# Exploring an antibody interface with UPF0122 protein BM613_09180

The surface covered by this antibody Fv is mostly helical, with charged and polar side chains surrounding a few nonpolar ones. It belongs to the target, UPF0122 protein BM613_09180 from Sulfoacidibacillus.

Target: MNAPWNTLETHLLFDYYGALLTERQQKVLAMRLFDDLSLTEVAQELEITRQAVHDLFHRTVEQLKDYEQKLGLIAADRRRKKILDELIERLRKEFSVTEEILEALRDVMQG

Starting antibody: VH: QVQLQQSGPGLVKPSQTLSLTCTVAGGSVSSNNYEWSWIRQPAGKGLEWIGRIFNGRSTYYNPSLKSRVTISVDTSKNQFSLRLSSVTAEDTAVYYCARIDYDDDVGGYRMVVWGKGTTVTVSS VL: AIRMTQSPSSLSASVGDRVTITCQASQDDDILVNWYQQKPGKAPKLLIYVNSKLQTGVPSRFSGSGFGTDFTFTISSLQPEDIATYYCQQANYYSWTFGQGTKLEIK

Here is the predicted structure of the unmutated complex.
């Protein structure tokens, strides 16, 4: 299990909505999430205080959560994947569908 | 230019809920760039921060008031509001609303835009 | 929450004097301090933010400094219009605290 600030939820939010952030916000999140830098290391890099890094990171994560609340892209993708998985199981169980056809269907969903 | 216009009753009875509203003029209460705060000041005394709200949902309150305070946003009216429950004479004060600016470069909060204040008296 | 202890509670000075007001934080958490001026019957006015930055439109006779737990606000040459109460304030993501104020009077 990752550190409290470095969660799967935060990575997904950044993946879906990171392009909507300012360059400064993207940099702070990337340093904390991908480079696993400490508050002190990020603060030194950005020439601000550790408190400022902490506050900027948490404000940015809350903004990403607000985007998901309004746009729902992660939730929609999860729902479509669930429906597709159920359909594939019905096709496999109830019809003589080849694995080649089922894989093609999965590819359509993944895009 | 953004202005904050305060409204709400000036007299509240003990044990009731104080309810104040701040209307944002010349800007949006829904802006991602700003947050919204309430501050109070008893007559002849210092300033006391009550709390703040940002993104319309994320609230942070003064620990000494947290159990009695609710700050909320009404986007349809472009307003943010304070509710303070179970008031006593100690809640008599001038109440201010303020906009919070956050500076991404230096990482600091500041309040430049303030309402004019609403005098609230808690009396039986 | 971080407590801000401001001193002195009041002071009296002459026009042209250098005036110094201090704030001490109860914890050293890389504190960022703002300074506000408040005249009677008016809302506070921001003068200094992030320890030392001058707010737009504020005269250069006002300055701020400090680090750790000790913060200082200075008026380099006191003017008659500087009669007011001054407040320090710390603000972080979770909680905000004002000092108790310093009432400044002109002799």
């Amino acid at each position: 299990m990752n550190a409290p600030w470095n969660t799967l939820e935060t990575h997904l939010l950044f993946d879906y909505y990171g392009a909507l952030l300012t360059e400064r916000q993207q940099k702070v999140l990337a340093m904390r999430l991908f480079d696993d830098l400490s508050l002190t290391e990020v603060a030194q890099e950005l020439e601000i205080t550790r408190q400022a890094v902490h506050d900027l990171f948490h404000r940015t994560v809350e903004q990403l959560k607000d985007y998901e609340q309004k746009l729902g892209l992660i939730a929609a993708d999860r729902r479509r994947k669930k429906i597709l998985d159920e359909l594939i199981e019905r096709l496999r169980k109830e019809f003589s569908v080849t694995e080649e056809i089922l894989e093609a269907l999965r590819d359509v969903m993944q895009g | 230019q953004v202005q904050l216009q305060q409204s709400g009753p000036g007299l509240v009875k003990p044990s009731q809920t104080l309810s104040l509203t701040c209307t944002v003029a010349g800007g949006s209460v829904s802006s991602n760039n700003y947050e919204w705060s309430w501050i109070r000041q008893p007559a002849g005394k210092g300033l006391e921060w009550i709390g703040r709200i940002f993104n319309g949902r994320s609230t942070y309150y003064n620990p000494s008031l947290k159990s009695r305070v609710t700050i909320s946003v009404d986007t349809s009216k472009n307003q943010f509001s304070l509710r303070l429950s179970s008031v006593t004479a100690e809640d008599t004060a001038v109440y201010y609303c303020a906009r919070i600016d956050y500076d991404d470069d230096v990482g600091g909060y500041r309040m430049v835009v303030w309402g004019k204040g609403t005098t609230v008296t808690v009396s039986s | 929450a971080i407590r801000m202890t401001q001193s002195p509670s009041s002071l009296s000075a002459s026009v042209g004097d250098r005036v110094t007001i201090t704030c001490q934080a109860s914890q050293d958490d890389d504190i960022l301090v703002n300074w506000y001026q408040q005249k009677p019957g008016k809302a506070p006015k921001l003068l200094i933010y992030v320890n030392s930055k001058l707010q737009t439109g504020v005269p250069s006779r006002f300055s701020g400094s400090g680090f750790g737990t000790d913060f200082t606000f200075t008026i380099s040459s006191l003017q008659p219009e500087d009669i007011a109460t001054y407040y320090c304030q710390q603000a972080n993501y979770y909680s905000w605290t004002f000092g108790q104020g310093t009432k400044l009077e002109i002799k």

Every structure here, like every gain, loss or tie, is a computed estimate rather than a measurement. H: and L: mark the antibody's heavy and light chains, and unprefixed residues belong to the target. Numbering is sequential along each chain. Each mutant is built on and compared with the running best, initially the starting antibody.

## H:R52D + L:D29H

Q: What does reversing a charge near Arg59 do, alongside a histidine in CDR-L1?

A: The mutant ranks far worse. H:Arg52 sits near the similarly positive Arg59, so aspartate looks reasonable, while L:Asp29 only grazes Gln51. The mutant has no dependable pose, and the old contacts do not explain the loss.

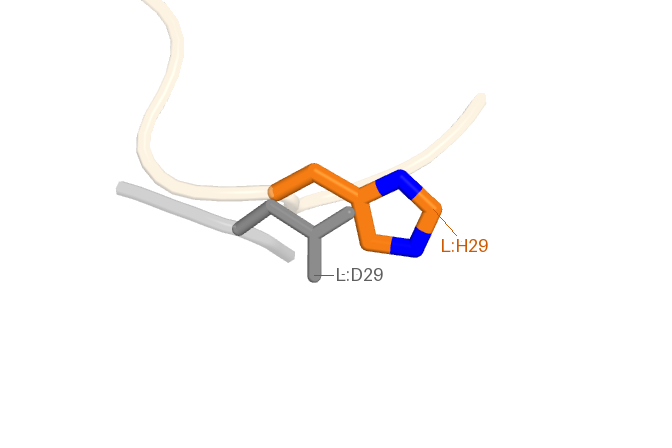
L:D29H, with no target residue near enough to draw; close-ups show old side chains in gray, new ones in orange and target residues in blue. Dashes in these pictures mark polar contacts in a single prediction; the discussion ignores those that don't recur across predictions.

## H:Y109H + L:Y94H

Q: Can histidines stand in for two interface tyrosines?

A: The pair is computed to be strongly unfavorable. H:Tyr109 rests against Asp55 and Arg59, and L:Tyr94 touches and hydrogen-bonds to His54. Smaller, more polar rings may cover these residues poorly, though their placement is uncertain.

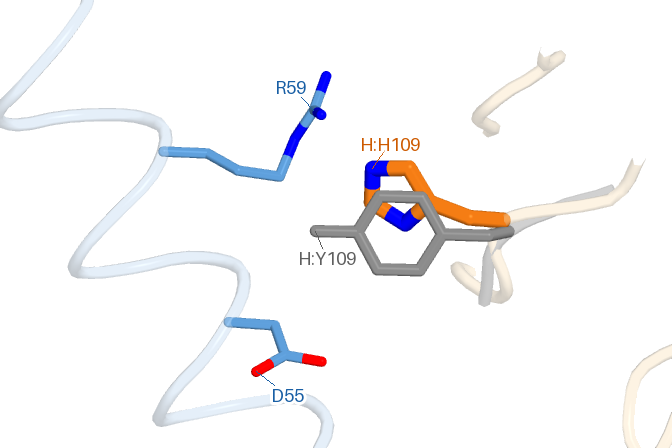
H:Y109H beside Asp55 and Arg59, laid onto the earlier pose.

## H:N32T + L:D30N

Q: How does threonine in CDR-H1 fare with a neutralized acid in CDR-L1?

A: The modelled interaction gets weaker. H:Asn32 lightly meets Gln63, Asp66 and Tyr67, while L:Asp30 contacts Thr49 and forms a salt bridge with Arg50. An amide cannot keep that charge pairing, but without a reliable pose neither mutation can be blamed.

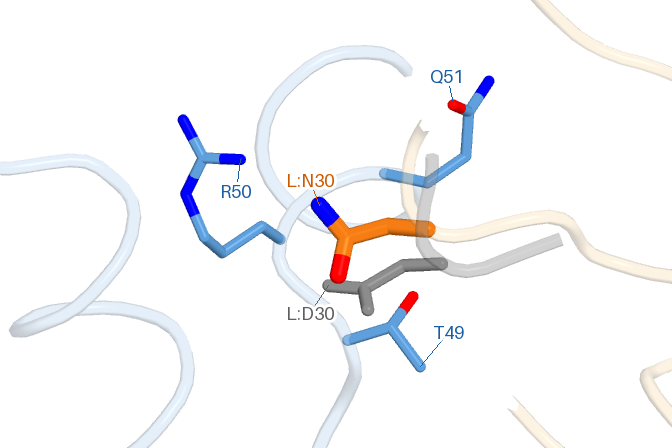
L:D30N with Thr49, Arg50 and Gln51.

## H:D105N + H:G107K

Q: What happens when CDR-H3 loses an acid and gains a lysine?

A: This is predicted to diminish binding sharply. H:Asp105 hydrogen-bonds to Arg24 through its backbone, which asparagine could also do. H:Gly107 lies just against Ala52, where lysine might crowd the interface or strain the loop. The new contacts are uncertain.

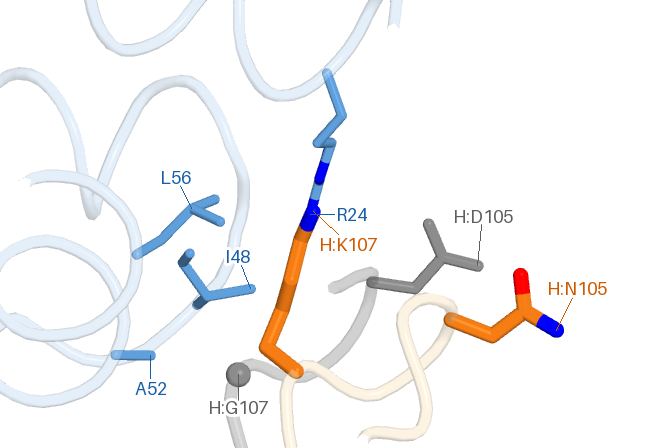
H:D105N + H:G107K laid onto the earlier pose, with Arg24, Ile48, Ala52 and Leu56.

## H:N32L + H:R57M

Q: Do nonpolar side chains suit these two heavy-chain positions?

A: The calculation disfavors them and gives no trustworthy pose. Methionine cannot reproduce the hydrogen bond from H:Arg57 to Gln69, and leucine replaces an amide near Gln63 and Asp66. Lost polar pairing is a plausible cause.

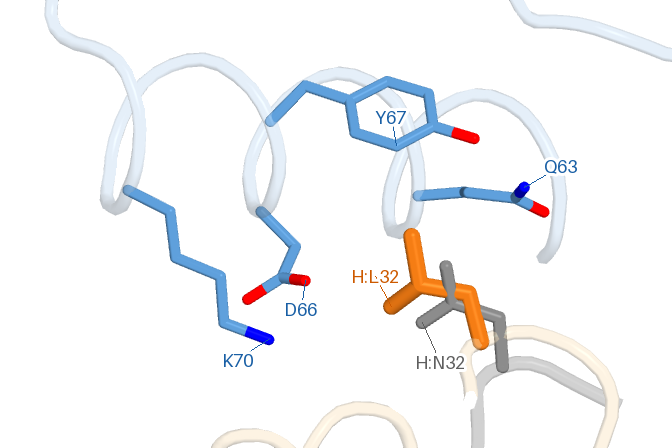
H:N32L among Gln63, Asp66, Tyr67 and Lys70.

## H:S58P + H:Y102S

Q: What follows from proline in CDR-H2 and serine in CDR-H3?

A: The mutant ranks much worse. H:Ser58 hydrogen-bonds to Glu62, while H:Tyr102 lies against Leu56 and Arg59 and bonds to the Leu56 backbone. Proline has no hydroxyl and serine no ring, so either loss could matter. The resulting arrangement is unclear.

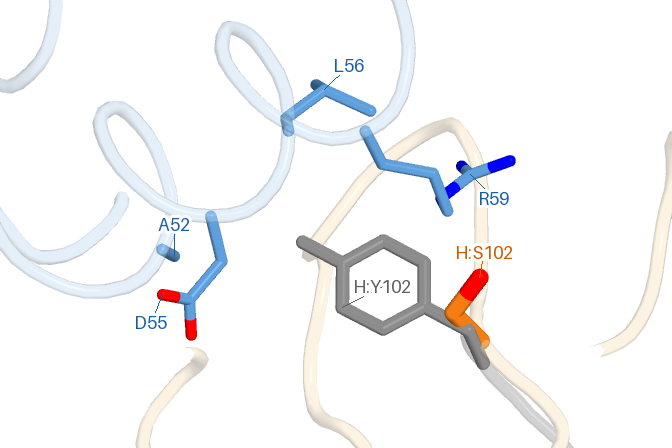
H:Y102S with Ala52, Asp55, Leu56 and Arg59.

## H:D105S + L:L32K

Q: How does trading an acid for serine combine with trading leucine for lysine?

A: The modelled interaction gets far weaker, with no convincing pose. Serine could in principle keep the backbone bond from H:Asp105 to Arg24. L:Leu32 skims Thr49 and Gln51, and lysine there might bring an unwelcome charge toward neighboring Arg50.

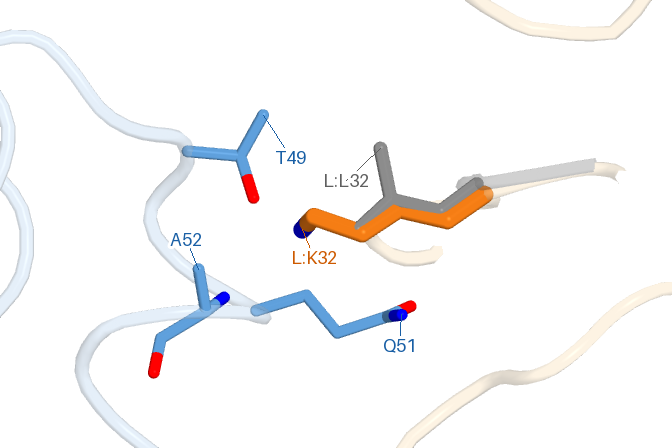
L:L32K laid onto the earlier pose, near Thr49, Gln51 and Ala52.

## H:D105N + L:D29S

Q: What if two aspartates become neutral polar residues?

A: The mutant ranks better and becomes the running best. H:Asn105 keeps the backbone hydrogen bond to Arg24, and L:Ser29 grazes Gln51 as the aspartate did, so these contacts do not explain the gain. Tolerance of H:D105N here suggests that H:G107K drove the earlier loss.

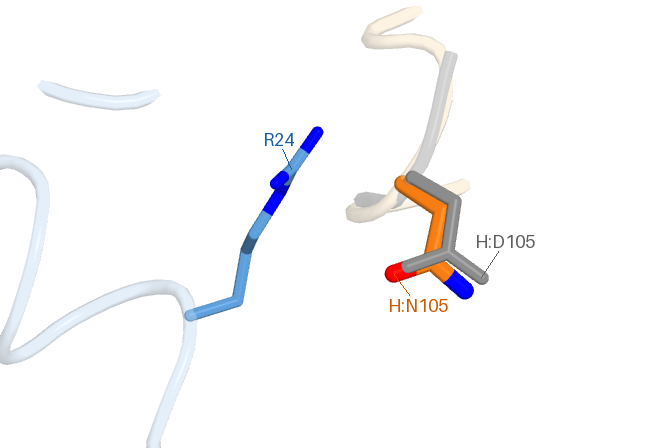
H:D105N next to Arg24.

## H:Y60N + L:Y93F

Q: What comes of changing one tyrosine to asparagine and another to phenylalanine?

A: The combination is computed to be unfavorable. H:Tyr60 has no lasting target contact. L:Tyr93 lies against Asp55, His58 and Arg59, with a backbone bond to Asp55. Phenylalanine could keep these contacts, so with the pose uncertain, the cause stays open.

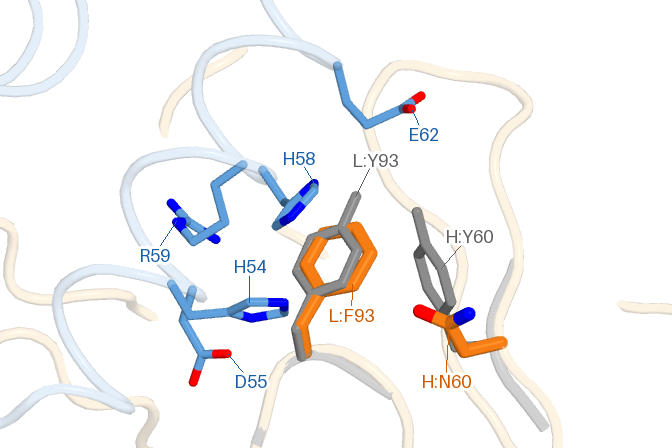
H:Y60N + L:Y93F with His54, Asp55, His58, Arg59 and Glu62.

## L:D30L + L:L32P

Q: How does CDR-L1 respond to leucine and proline?

A: The ranking is about the same, and the running best stays. L:Leu30 gives up the Arg50 salt bridge for glancing contact, and L:Pro32 loses the light touch on Thr49 and Gln51. Elsewhere some contacts vanish, but new backbone bonds from H:Ser30 to Lys70 and H:Asn32 to Gln63 may compensate.

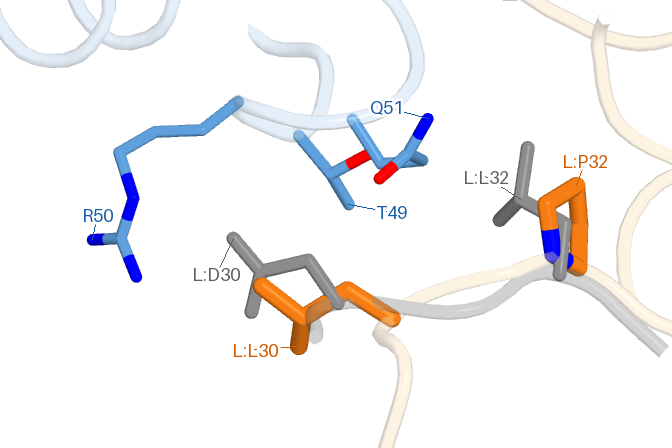
L:D30L + L:L32P beside Thr49, Arg50 and Gln51.

## H:F54Y + H:N105D

Q: What is the effect of adding a ring hydroxyl and restoring a CDR-H3 aspartate?

A: The computed effect is roughly neutral, and neither mutation is kept. H:Tyr54 covers Arg59 and Glu62 as phenylalanine did, and H:Asp105 retains the backbone bond to Arg24. This hints that L:D29S mattered in the earlier gain, although no mutant isolates it.

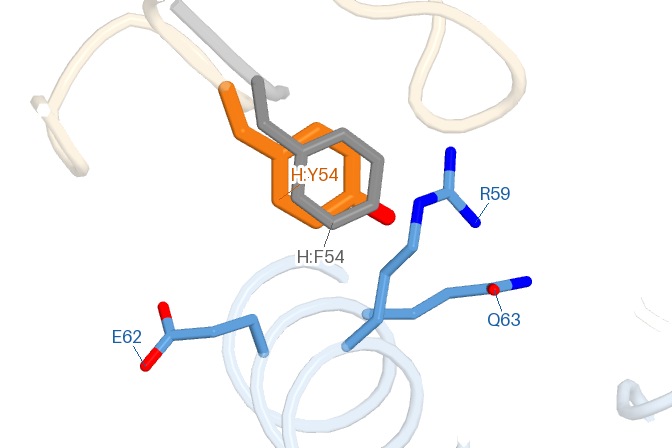
H:F54Y with Arg59, Glu62 and Gln63.

## L:D30T + L:I31K

Q: How do threonine and lysine fare side by side in CDR-L1?

A: They are predicted to diminish binding. L:Thr30 loses the Thr49 contact and Arg50 salt bridge, while L:Lys31, like isoleucine, only brushes Gln51. The hydrogen bond from L:Tyr94 to His54 also disappears. Since losing the bridge was tolerated before, the added positive charge may contribute.

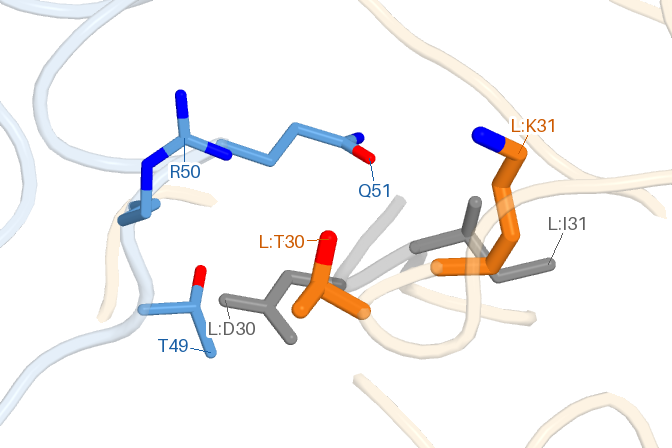
L:D30T + L:I31K near Thr49, Arg50 and Gln51.

## H:Y102F + H:V106L

Q: What happens when CDR-H3 drops a hydroxyl and lengthens an aliphatic side chain?

A: The pair is predicted to boost binding greatly and becomes the running best. H:Phe102 gives up the hydrogen bond to the Leu56 backbone but lies against Asp55 as well as Leu56 and Arg59. H:Leu106 lightly reaches Ile48 in addition to Ala52.

Elsewhere, H:Ser30 and H:Asn32 gain backbone bonds to Lys70 and Gln63 respectively, and H:Arg52 is no longer close to Arg59. A better match to the nonpolar patch may be responsible, but the two mutations cannot be judged separately.

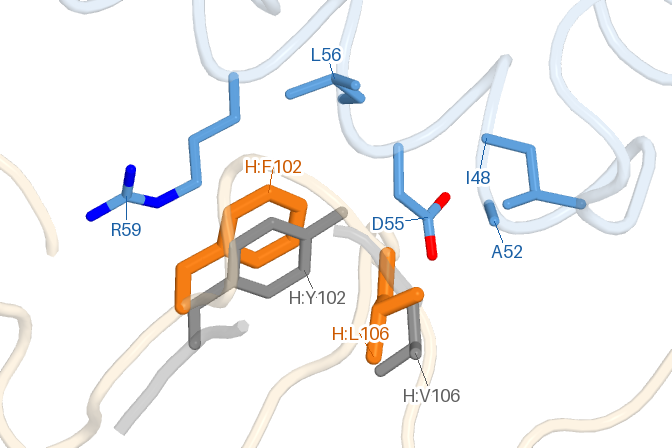
H:Y102F + H:V106L with Ile48, Ala52, Asp55, Leu56 and Arg59.

## H:N32D + H:N55L

Q: What if two asparagines become an acid and a leucine?

A: The modelled interaction is essentially unchanged, so the running best stays. H:Asp32 keeps its backbone bond to Gln63 but sheds asparagine's other contacts, including those with Asp66 and Tyr67. H:Leu55 trades a bond to the Glu62 backbone for broader packing across Glu62, Gln63 and Asp66, which may offset the losses.

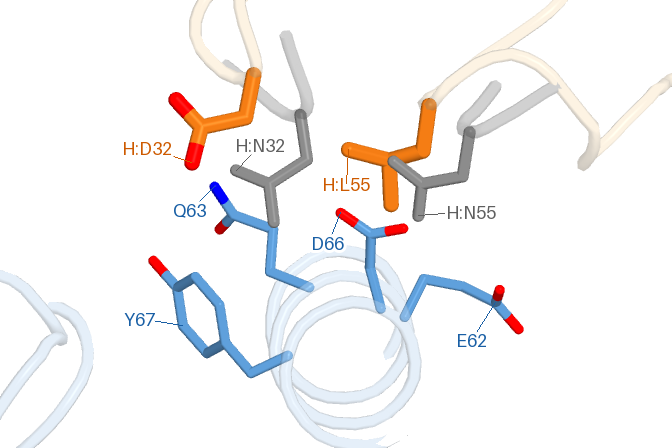
H:N32D + H:N55L beside Glu62, Gln63, Asp66 and Tyr67.

## H:Y109R + L:L32G

Q: How does arginine facing Asp55 combine with glycine in CDR-L1?

A: The calculation strongly disfavors this mutant. H:Arg109 forms a salt bridge with Asp55 but replaces tyrosine's packing and puts positive charge near Arg59. L:Gly32 swaps leucine's contact with Ala52 for a backbone bond to Gln51. The antibody shifts, losing CDR-H1 bonds to Gln63 and Lys70. The new polar contacts apparently cannot make up the difference.

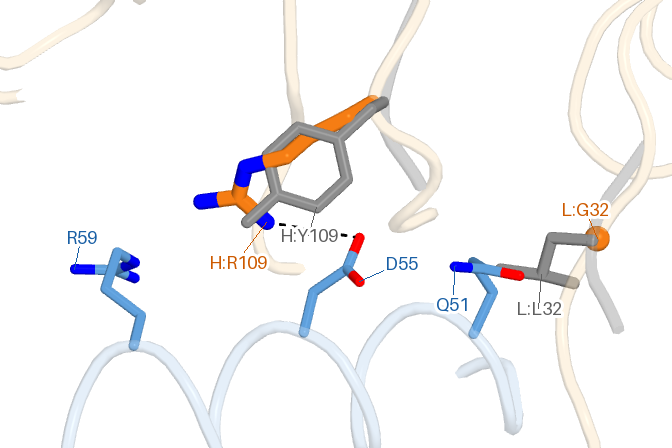
H:Y109R + L:L32G with Gln51, Asp55 and Arg59, the earlier antibody laid onto the new pose.

## The resulting design

The overall best carries H:Y102F + H:D105N + H:V106L + L:D29S. It ranks far better than the start, and its interface is predicted with moderate confidence.

Final antibody: VH: QVQLQQSGPGLVKPSQTLSLTCTVAGGSVSSNNYEWSWIRQPAGKGLEWIGRIFNGRSTYYNPSLKSRVTISVDTSKNQFSLRLSSVTAEDTAVYYCARIDFDDNLGGYRMVVWGKGTTVTVSS VL: AIRMTQSPSSLSASVGDRVTITCQASQDSDILVNWYQQKPGKAPKLLIYVNSKLQTGVPSRFSGSGFGTDFTFTISSLQPEDIATYYCQQANYYSWTFGQGTKLEIK

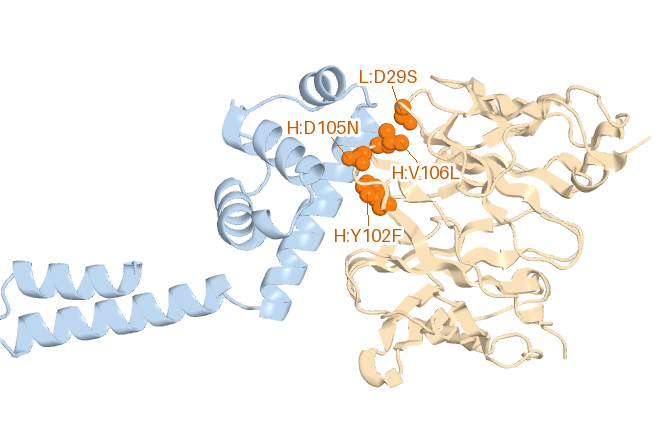
The final complex, with the target pale blue, the antibody pale orange and changed side chains as orange spheres.

## What this target wants

The predictions favor aromatic rings around Asp55, Leu56 and Arg59, supplied by H:Phe54, H:Phe102, H:Tyr109 and L:Tyr93, with H:Glu35 pairing with Arg59 and L:Tyr94 covering His54. The largest gain comes with H:Phe102 and H:Leu106 together, facing the nonpolar Ile48, Ala52 and Leu56.

Around this core, the favored design has polar partners: H:Asn32 for Gln63 and Asp66, H:Arg57 for Gln69, and H:Ser58 for Glu62. H:Asn105 reaches Arg24 through its backbone, and aspartate appears acceptable there too. The salt bridge from L:Asp30 to Arg50 is dispensable in at least one combination.

The predictions disfavor mutants that put serine at H:102, histidine or arginine at H:109, or lysine at H:107, L:31 or L:32. Because the mutations all come in pairs, these single-position preferences remain inferences.